# Substitutions in a minibinder against a PRD domain-containing protein

The target was a PRD domain-containing protein from Enterobacteriaceae, or possibly one domain of it.

Target sequence: EKEYALSSHELNGRLSELLGHIPLEVMATCKRIISLAQERLGKLQDSIYISLTDHCQFAIKRFQQNVLLPNPLLWDIQRLYPKEFQLGEEALTIIDKRLGVQLPKDEVGFIAMHLVSAQ

Starting binder sequence: QEPFTREELHRVIELFLASEPEIEEAIAEAVRSGRSRAYFVFPFVVGDGGKRVVRLSYRIADDDDQ

Predicted starting complex, target first:
């Protein structure tokens, strides 16, 4: 496994590239979700700003295209990572209220997976 | 179908996230080419050398799915 480290310059460059592909309202929504998650879980790896924002854009695109992507791990995530699962549920509520997108419940699991990995 | 242990689940999560960009691009390409479903298989090795498999599939929703 390669060791992964980002300098401040590299992180800014990756965020700038992400901004070119992601609407600002999606980025702001994900920053709110990450802020809430850090209040509950403690400090998360900075890479989550890129990974979660990119994931949410994928999820919104799938929603717009009527693509269904069941999460086969949903039950296990709820059972073994209940805090992250609950944050995923809250994330969907935040996305709905701020962006008007009602993502399916499977996305609770996918968002929770990003939170788990960022710890 | 045995429940995942916490350690097994964490490993599958890491495998999925490492593959996520490729999975999403494959879905987008399949949608652009008119395919309504596909699946991805994630085999992994558990602690005693056994194998477990996670299947991730997508499909295009129709009126009956709404």
């Amino acid at each position: 496994e390669k060791e992964y480290a980002l300098s401040s310059h590299e992180l800014n460059g990756r965020l700038s590239e992400l901004l070119g592909h992601i609407p600002l309202e999606v980025m702001a929504t994900c920053k709110r979700i990450i802020s809430l998650a850090q209040e509950r879980l403690g400090k998360l790896q900075d890479s989550i700003y890129i990974s979660l924002t990119d994931h949410c854009q994928f999820a919104i695109k799938r929603f717009q295209q009527n693509v269904l992507l069941p999460n086969p791990l949903l039950w296990d995530i709820q059972r073994l990572y209940p805090k992250e699962f609950q944050l995923g549920e809250e994330a969907l509520t935040i996305i709905d209220k701020r962006l008007g997108v009602q993502l399916p419940k499977d996305e609770v699991g996918f968002i929770a997976m990003h939170l788990v990995s960022a710890q | 179908q045995e429940p995942f242990t916490r350690e097994e689940l964490h490993r599958v999560i890491e495998l999925f996230l490492a593959s996520e960009p490729e999975i999403e691009e494959a879905i987008a390409e399949a949608v652009r080419s008119g395919r309504s479903r596909a699946y991805f298989v994630f085999p992994f090795v558990v602690g005693d050398g056994g194998k477990r498999v996670v299947r991730l599939s997508y499909r295009i929703a129709d009126d009956d799915d709404q």

All structures and changes in binding described here came from computation, not experiment.

## Step 1: Positions 16 and 58

The binder received tyrosine in place of Phe16, which lay against the target's Phe110 and Met113, and phenylalanine in place of Tyr58, which touched the target's Val67. The modelled interface improved, and this became the best design so far.

Both rings kept their partners. One had gained a hydroxyl group and the other had lost one, but the contacts did not show which change mattered, or why.

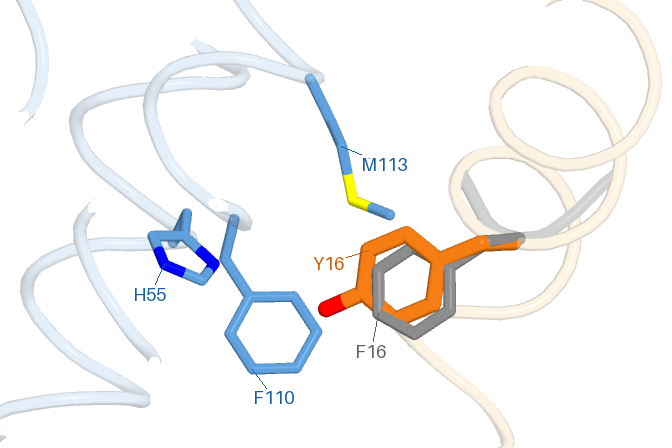
Tyrosine (orange) in place of binder Phe16 (gray), with the target's His55, Phe110 and Met113 in blue. The close-ups each come from a single predicted structure, whose polar contacts are dashed; a bond that most other predictions lack is treated as absent in the text.

## Step 2: Positions 3 and 4

Isoleucine went in place of Pro3, which touched target Trp75, and lysine in place of Phe4, which rested on target Leu73 and Asp76 and made backbone hydrogen bonds to Asp76 and Arg79. The predicted effect was negative, so neither was kept.

Ile3 took over contact with the target's Asp76 and Arg79, while Lys4 only grazed its Leu80. The binder's loop had apparently shifted, and a positive charge may have been unwelcome near target Arg79.

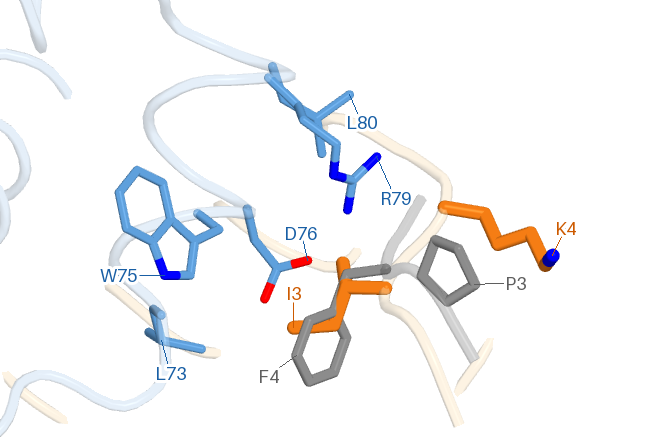
Isoleucine and lysine in place of binder Pro3 and Phe4, with target Leu73, Trp75, Asp76, Arg79 and Leu80.

## Step 3: Positions 14 and 17

The binder's first helix took proline in place of Glu14, which hydrogen-bonded to target Ser117, and valine in place of Leu17, which leaned on target His114. The predicted effect was neutral, and the pair was set aside.

Pro14 made no lasting contact, while Val17 touched target His114 and Ser117. The lost hydrogen bond seemed dispensable.

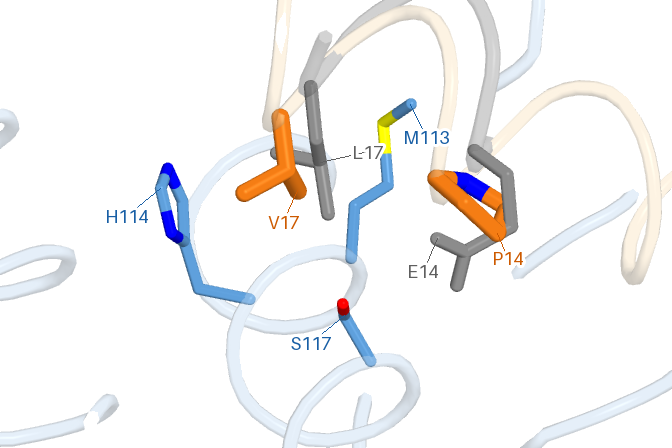
Valine and proline in place of binder Leu17 and Glu14, with target Met113, His114 and Ser117.

## Step 4: Positions 14 and 20

Arginine was tried in place of Glu14, the partner of target Ser117, with aspartate in place of Glu20, which hydrogen-bonded to target His55 and His114. The modelled interface deteriorated sharply, and the variant was dropped.

The binder could no longer be placed reliably on the target. Aspartate keeps glutamate's charge but is one methylene group shorter, so it may have fallen short of the histidines. The charge reversal at position 14 could also have contributed.

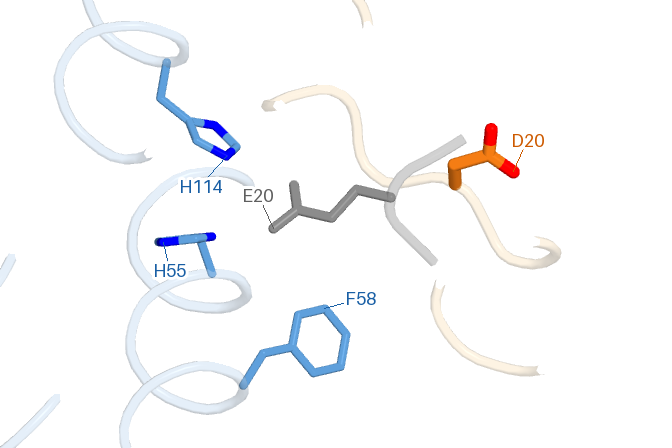
Aspartate in place of binder Glu20, laid onto the earlier design's pose, with target His55, Phe58 and His114.

## Step 5: Positions 25 and 38

This step put alanine in place of Glu25 in the binder's first helix and glycine in place of Ala38 in its first strand. Neither original residue had consistently touched the target. The predicted effect was positive, and both substitutions joined the best design so far.

The new residues also stayed off the interface, although binder Arg6 regained a contact with target Leu80 that had been lost in step 1. An indirect effect through the binder's fold was possible, but the contacts offered no clear explanation.

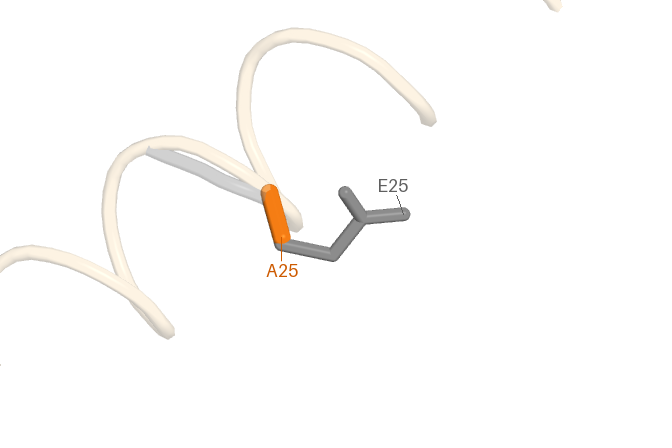
Alanine in place of binder Glu25, with no target residue near enough to draw.

## Step 6: Positions 4 and 20

Lysine went in place of both Phe4, which sat on target Leu73 and Asp76, and Glu20, which bridged target His55 and His114. The modelled interface deteriorated, and the step 5 design stayed.

Lys4 merely brushed the target's Arg79 and Leu80. Lys20 still reached both histidines but no longer hydrogen-bonded to His114. Its length may have preserved contact while its amine substituted poorly for a carboxylate, though either lysine could have caused the decline.

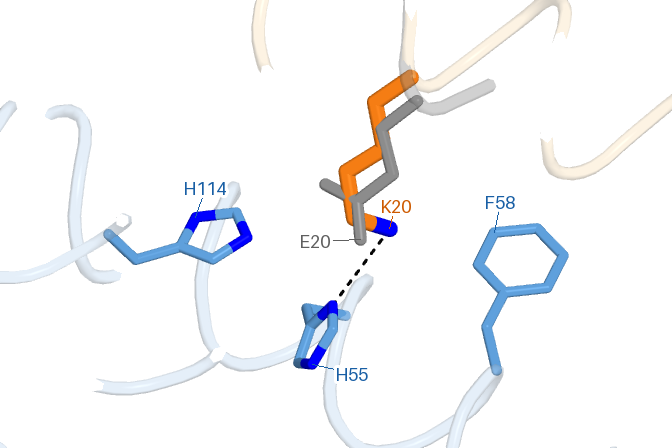
Lysine in place of binder Glu20, with target His55, Phe58 and His114.

## Step 7: Positions 2 and 57

Next came proline in place of Glu2, which had no stable target contact, and glutamate in place of Ser57, which skimmed target Leu68, Leu69 and Pro70 from the second strand. The modelled interface held level, and neither was adopted.

Both positions remained peripheral, which probably explained their tolerance, even though binder Phe58 and Arg59 no longer nestled against target Val67 and Leu68.

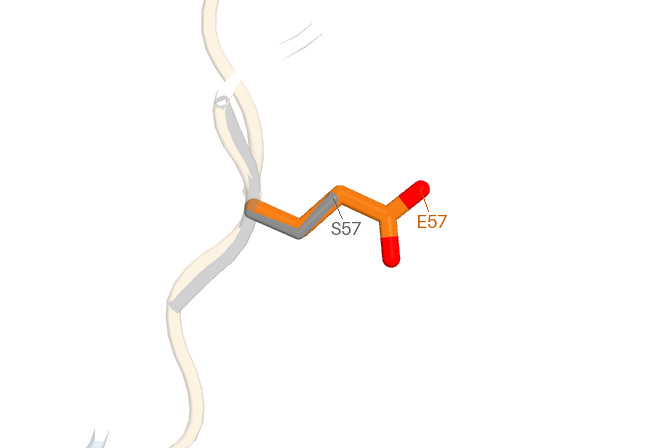
Glutamate in place of binder Ser57, with no target residue close enough to show.

## Step 8: Positions 16 and 27

The first helix received asparagine in place of Tyr16, which lay on target Phe110 and Met113, and serine in place of Ile27, which met target Val67 and Leu69. Their predicted effect was negative, and they were discarded.

Asn16 retained only Met113, and Ser27 scarcely reached Val67. Smaller polar side chains probably covered these hydrophobic patches poorly, although the cost could not be divided between them.

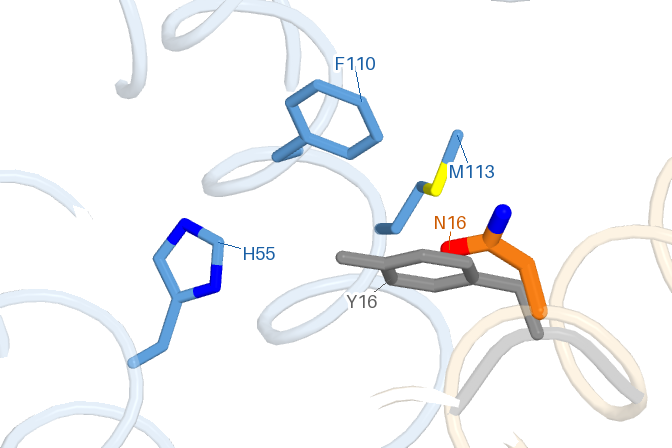
Asparagine in place of binder Tyr16, with target His55, Phe110 and Met113.

## Step 9: Positions 9 and 24

Phenylalanine was introduced in place of Leu9, which sat among target Leu73, Asp76, Ile77, Leu80 and Tyr81. With it came asparagine in place of Glu24, which touched target Phe58 and formed a salt bridge with target Arg62. There was little predicted effect, so the best design so far stood.

Phe9 kept the same neighbours, suggesting room for a larger hydrophobic group. Asn24 stayed against target Phe58 and hydrogen-bonded to Arg62, perhaps making up for the salt bridge.

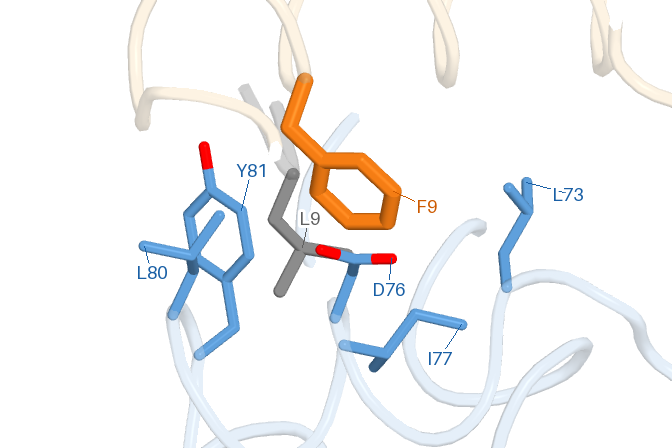
Phenylalanine in place of binder Leu9, with target Leu73, Asp76, Ile77, Leu80 and Tyr81.

## Step 10: Positions 4 and 9

Phenylalanine in place of Leu9 was now paired with methionine in place of Phe4. Both original residues had pressed against target Leu73 and Asp76. The modelled interface deteriorated, and the pair was rejected.

Met4 kept the backbone hydrogen bonds, but neither new residue rested against Asp76, and binder Glu14 lost its bond to target Ser117. Since Phe9 had been tolerated in step 9, methionine or the combination was the likelier cause.

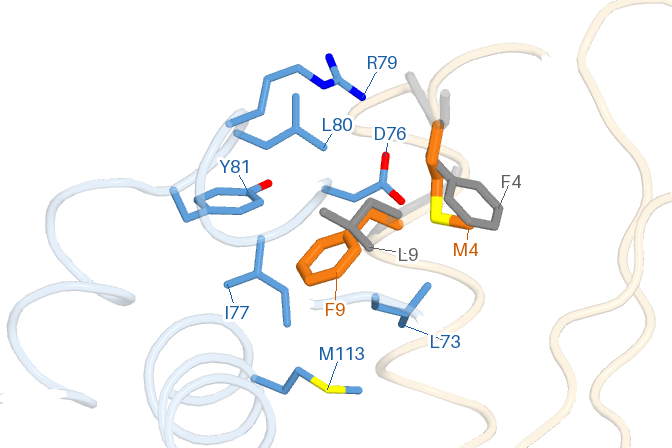
Phenylalanine and methionine in place of binder Leu9 and Phe4, with target residues including Leu73, Asp76, Arg79 and Tyr81.

## Step 11: Positions 14 and 55

Leucine went in place of Glu14, which bonded to target Ser117, and asparagine in place of Arg55, which lightly touched target Pro72. The modelled interface was essentially unchanged, and neither was carried forward.

Each new residue made only glancing contact with the old partner. As in step 3, the hydrogen bond to Ser117 appeared to add little.

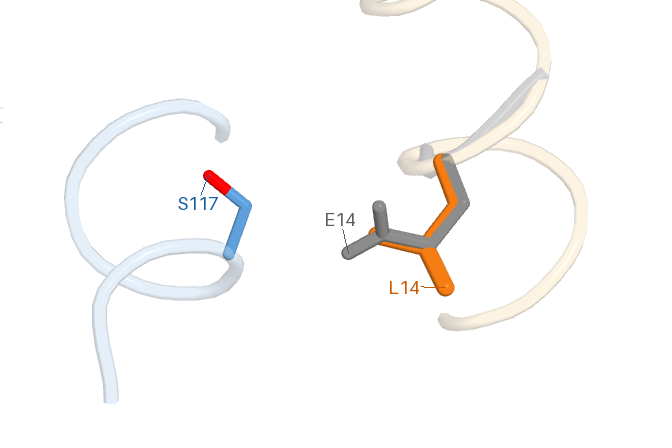
Leucine in place of binder Glu14, with target Ser117.

## Step 12: Positions 3 and 17

The binder took glutamine in place of Pro3, beside target Trp75, and glutamate in place of Leu17, beside target His114. A neutral predicted effect left the best design so far as it was.

Gln3 lay against target Arg79. Glu17 hydrogen-bonded to target His114 and touched Ser117, which lost its bond to binder Glu14. This polar patch of the target seemed to accept either a hydrophobic or an acidic neighbour at position 17.

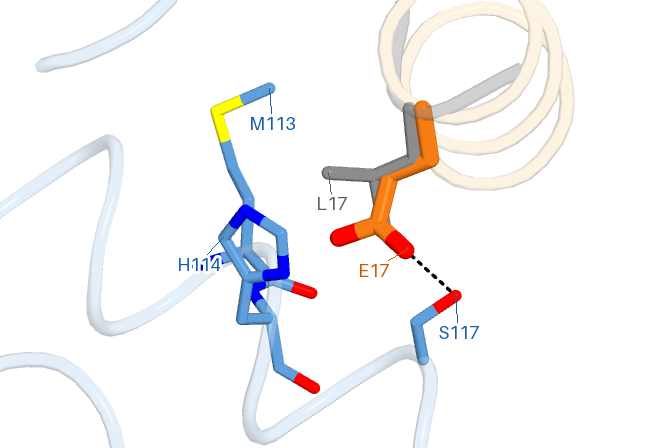
Glutamate in place of binder Leu17, with target Met113, His114 and Ser117.

## Step 13: Positions 6 and 14

Lysine was tested in place of Arg6, which lay along target Leu80 and Tyr81 and hydrogen-bonded to the Leu80 backbone, together with glutamine in place of Glu14, the partner of target Ser117. The modelled interface neither improved nor deteriorated, and the variant was not kept.

Lys6 lost the hydrogen bond but kept both neighbours, and Gln14 still bonded to Ser117. The long aliphatic stem shared by lysine and arginine may have sufficed at position 6.

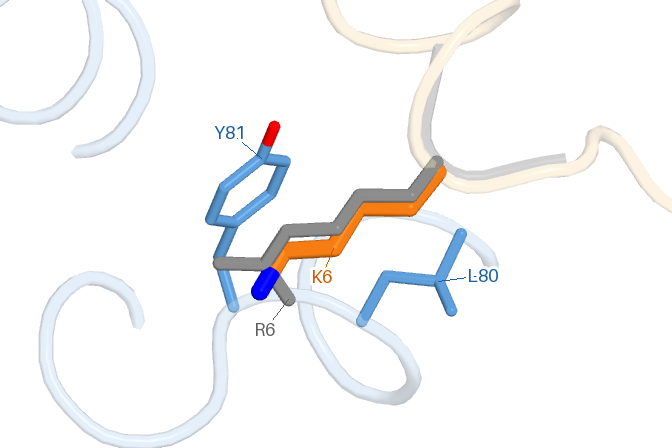
Lysine in place of binder Arg6, with target Leu80 and Tyr81.

## Step 14: Positions 4 and 56

Glutamine went in place of Phe4, which engaged target Leu73, Asp76 and Arg79, and arginine in place of Leu56, which met target Leu69, Pro72 and Phe110. The predicted effect was roughly nil, and neither was retained.

Gln4 only grazed target Leu80, and Arg56 only target Pro72. Binder Pro3 picked up contact with target Asp76 and a backbone hydrogen bond to Arg79, but a similar shift had not rescued step 2. The contacts did not explain why these losses cost so little.

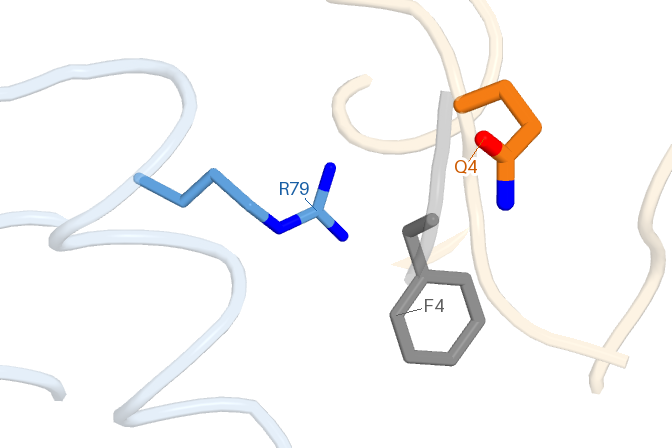
Glutamine in place of binder Phe4, with the old binder laid onto the new pose and target Arg79 drawn.

## Step 15: Positions 9 and 14

This step placed arginine in place of Leu9, amid target Leu73, Asp76, Ile77, Leu80 and Tyr81, and histidine in place of Glu14, next to target Ser117. The predicted effect was strongly negative, and the variant was abandoned.

No dependable binding arrangement emerged. Position 14 had accepted several other residues, so the likelier cause was arginine's charge, which would be costly to bury in a mostly hydrophobic pocket.

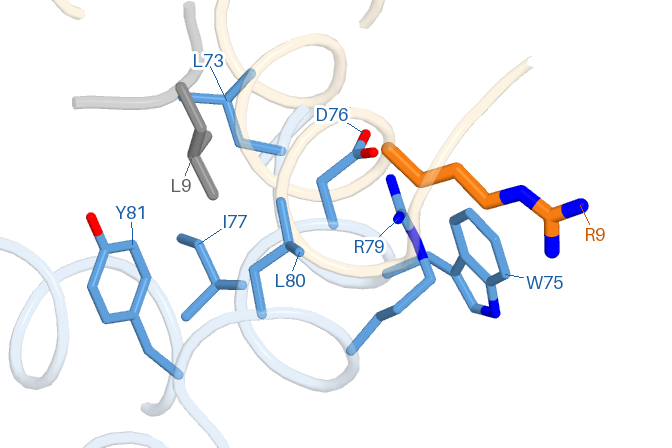
Arginine in place of binder Leu9, laid onto the earlier design's pose, with target residues including Leu73, Ile77, Leu80 and Tyr81.

## Step 16: Positions 3 and 20

Valine was put in place of Pro3, which touched target Trp75, and aspartate in place of Glu20, which bonded to target His55 and His114 and touched target Phe58. The modelled interface deteriorated severely, and both were dropped.

The binder's position became uncertain, as in step 4. Asp20 was common to both variants, strengthening the inference that this site needed glutamate's reach, although aspartate was never tested alone.

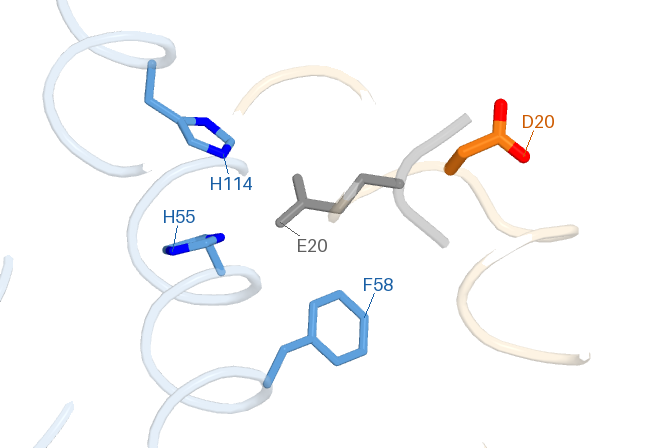
Aspartate in place of binder Glu20, overlaid on the earlier design's pose beside target His55, Phe58 and His114.

## Step 17: Positions 24 and 55

Aspartate went in place of Glu24, which contacted target Phe58 and Arg62, and glutamate in place of Arg55, at the edge of target Pro72. The modelled interface stayed about the same, and the pair was not adopted.

Asp24 kept the Phe58 contact and the salt bridge to Arg62, despite lying near the like charge of target Asp54. Glu55 still only brushed Pro72. Side-chain length apparently mattered less at position 24 than at position 20.

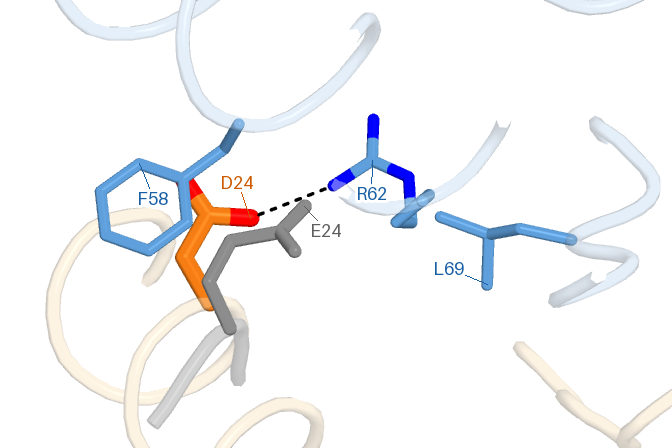
Aspartate in place of binder Glu24, with target Phe58, Arg62 and Leu69.

## The final design and what the predictions favored

The best design overall came from step 5. It carried tyrosine in place of Phe16, alanine in place of Glu25, glycine in place of Ala38 and phenylalanine in place of Tyr58. Its modelled interface improved on the starting one and was predicted with confidence.

Final binder sequence: QEPFTREELHRVIELYLASEPEIEAAIAEAVRSGRSRGYFVFPFVVGDGGKRVVRLSFRIADDDDQ

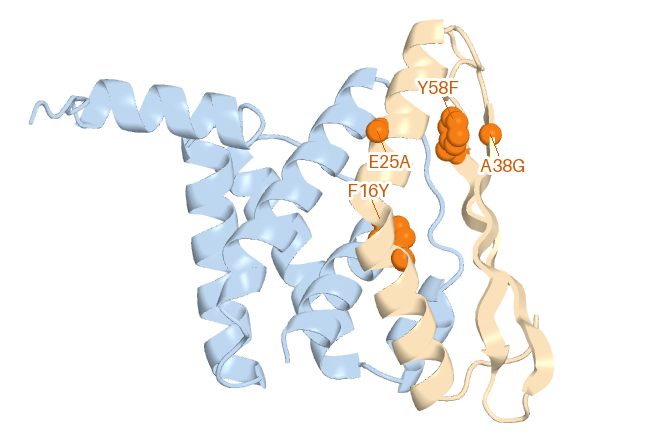
The whole final complex, with the target pale blue, the binder pale orange and side chains that differ from the start as orange spheres.

The clearest predicted preferences lay along the binder's first helix: a hydrophobic residue at position 9 for the pocket around target Leu73, Ile77 and Leu80, and glutamate at position 20 to reach target His55 and His114. The predictions also favored an aromatic ring at position 16, against target Phe110 and Met113, together with a hydrophobic residue at position 27, against target Val67 and Leu69. At position 24, an acid or an amide could partner target Arg62.

Phenylalanine was the safest choice at binder position 4, although a glutamine variant held level. Binder Arg59 and Ala61 made backbone hydrogen bonds to target Leu68 and Asn66, but were never varied. Binder positions 6, 14, 17, 55, 56 and 57 tolerated at least some change.

With the caution that every substitution came paired with another, the predictions favored avoiding lysine at positions 4 and 20, small polar residues at 16 and 27 together, and above all arginine at 9 or aspartate at 20.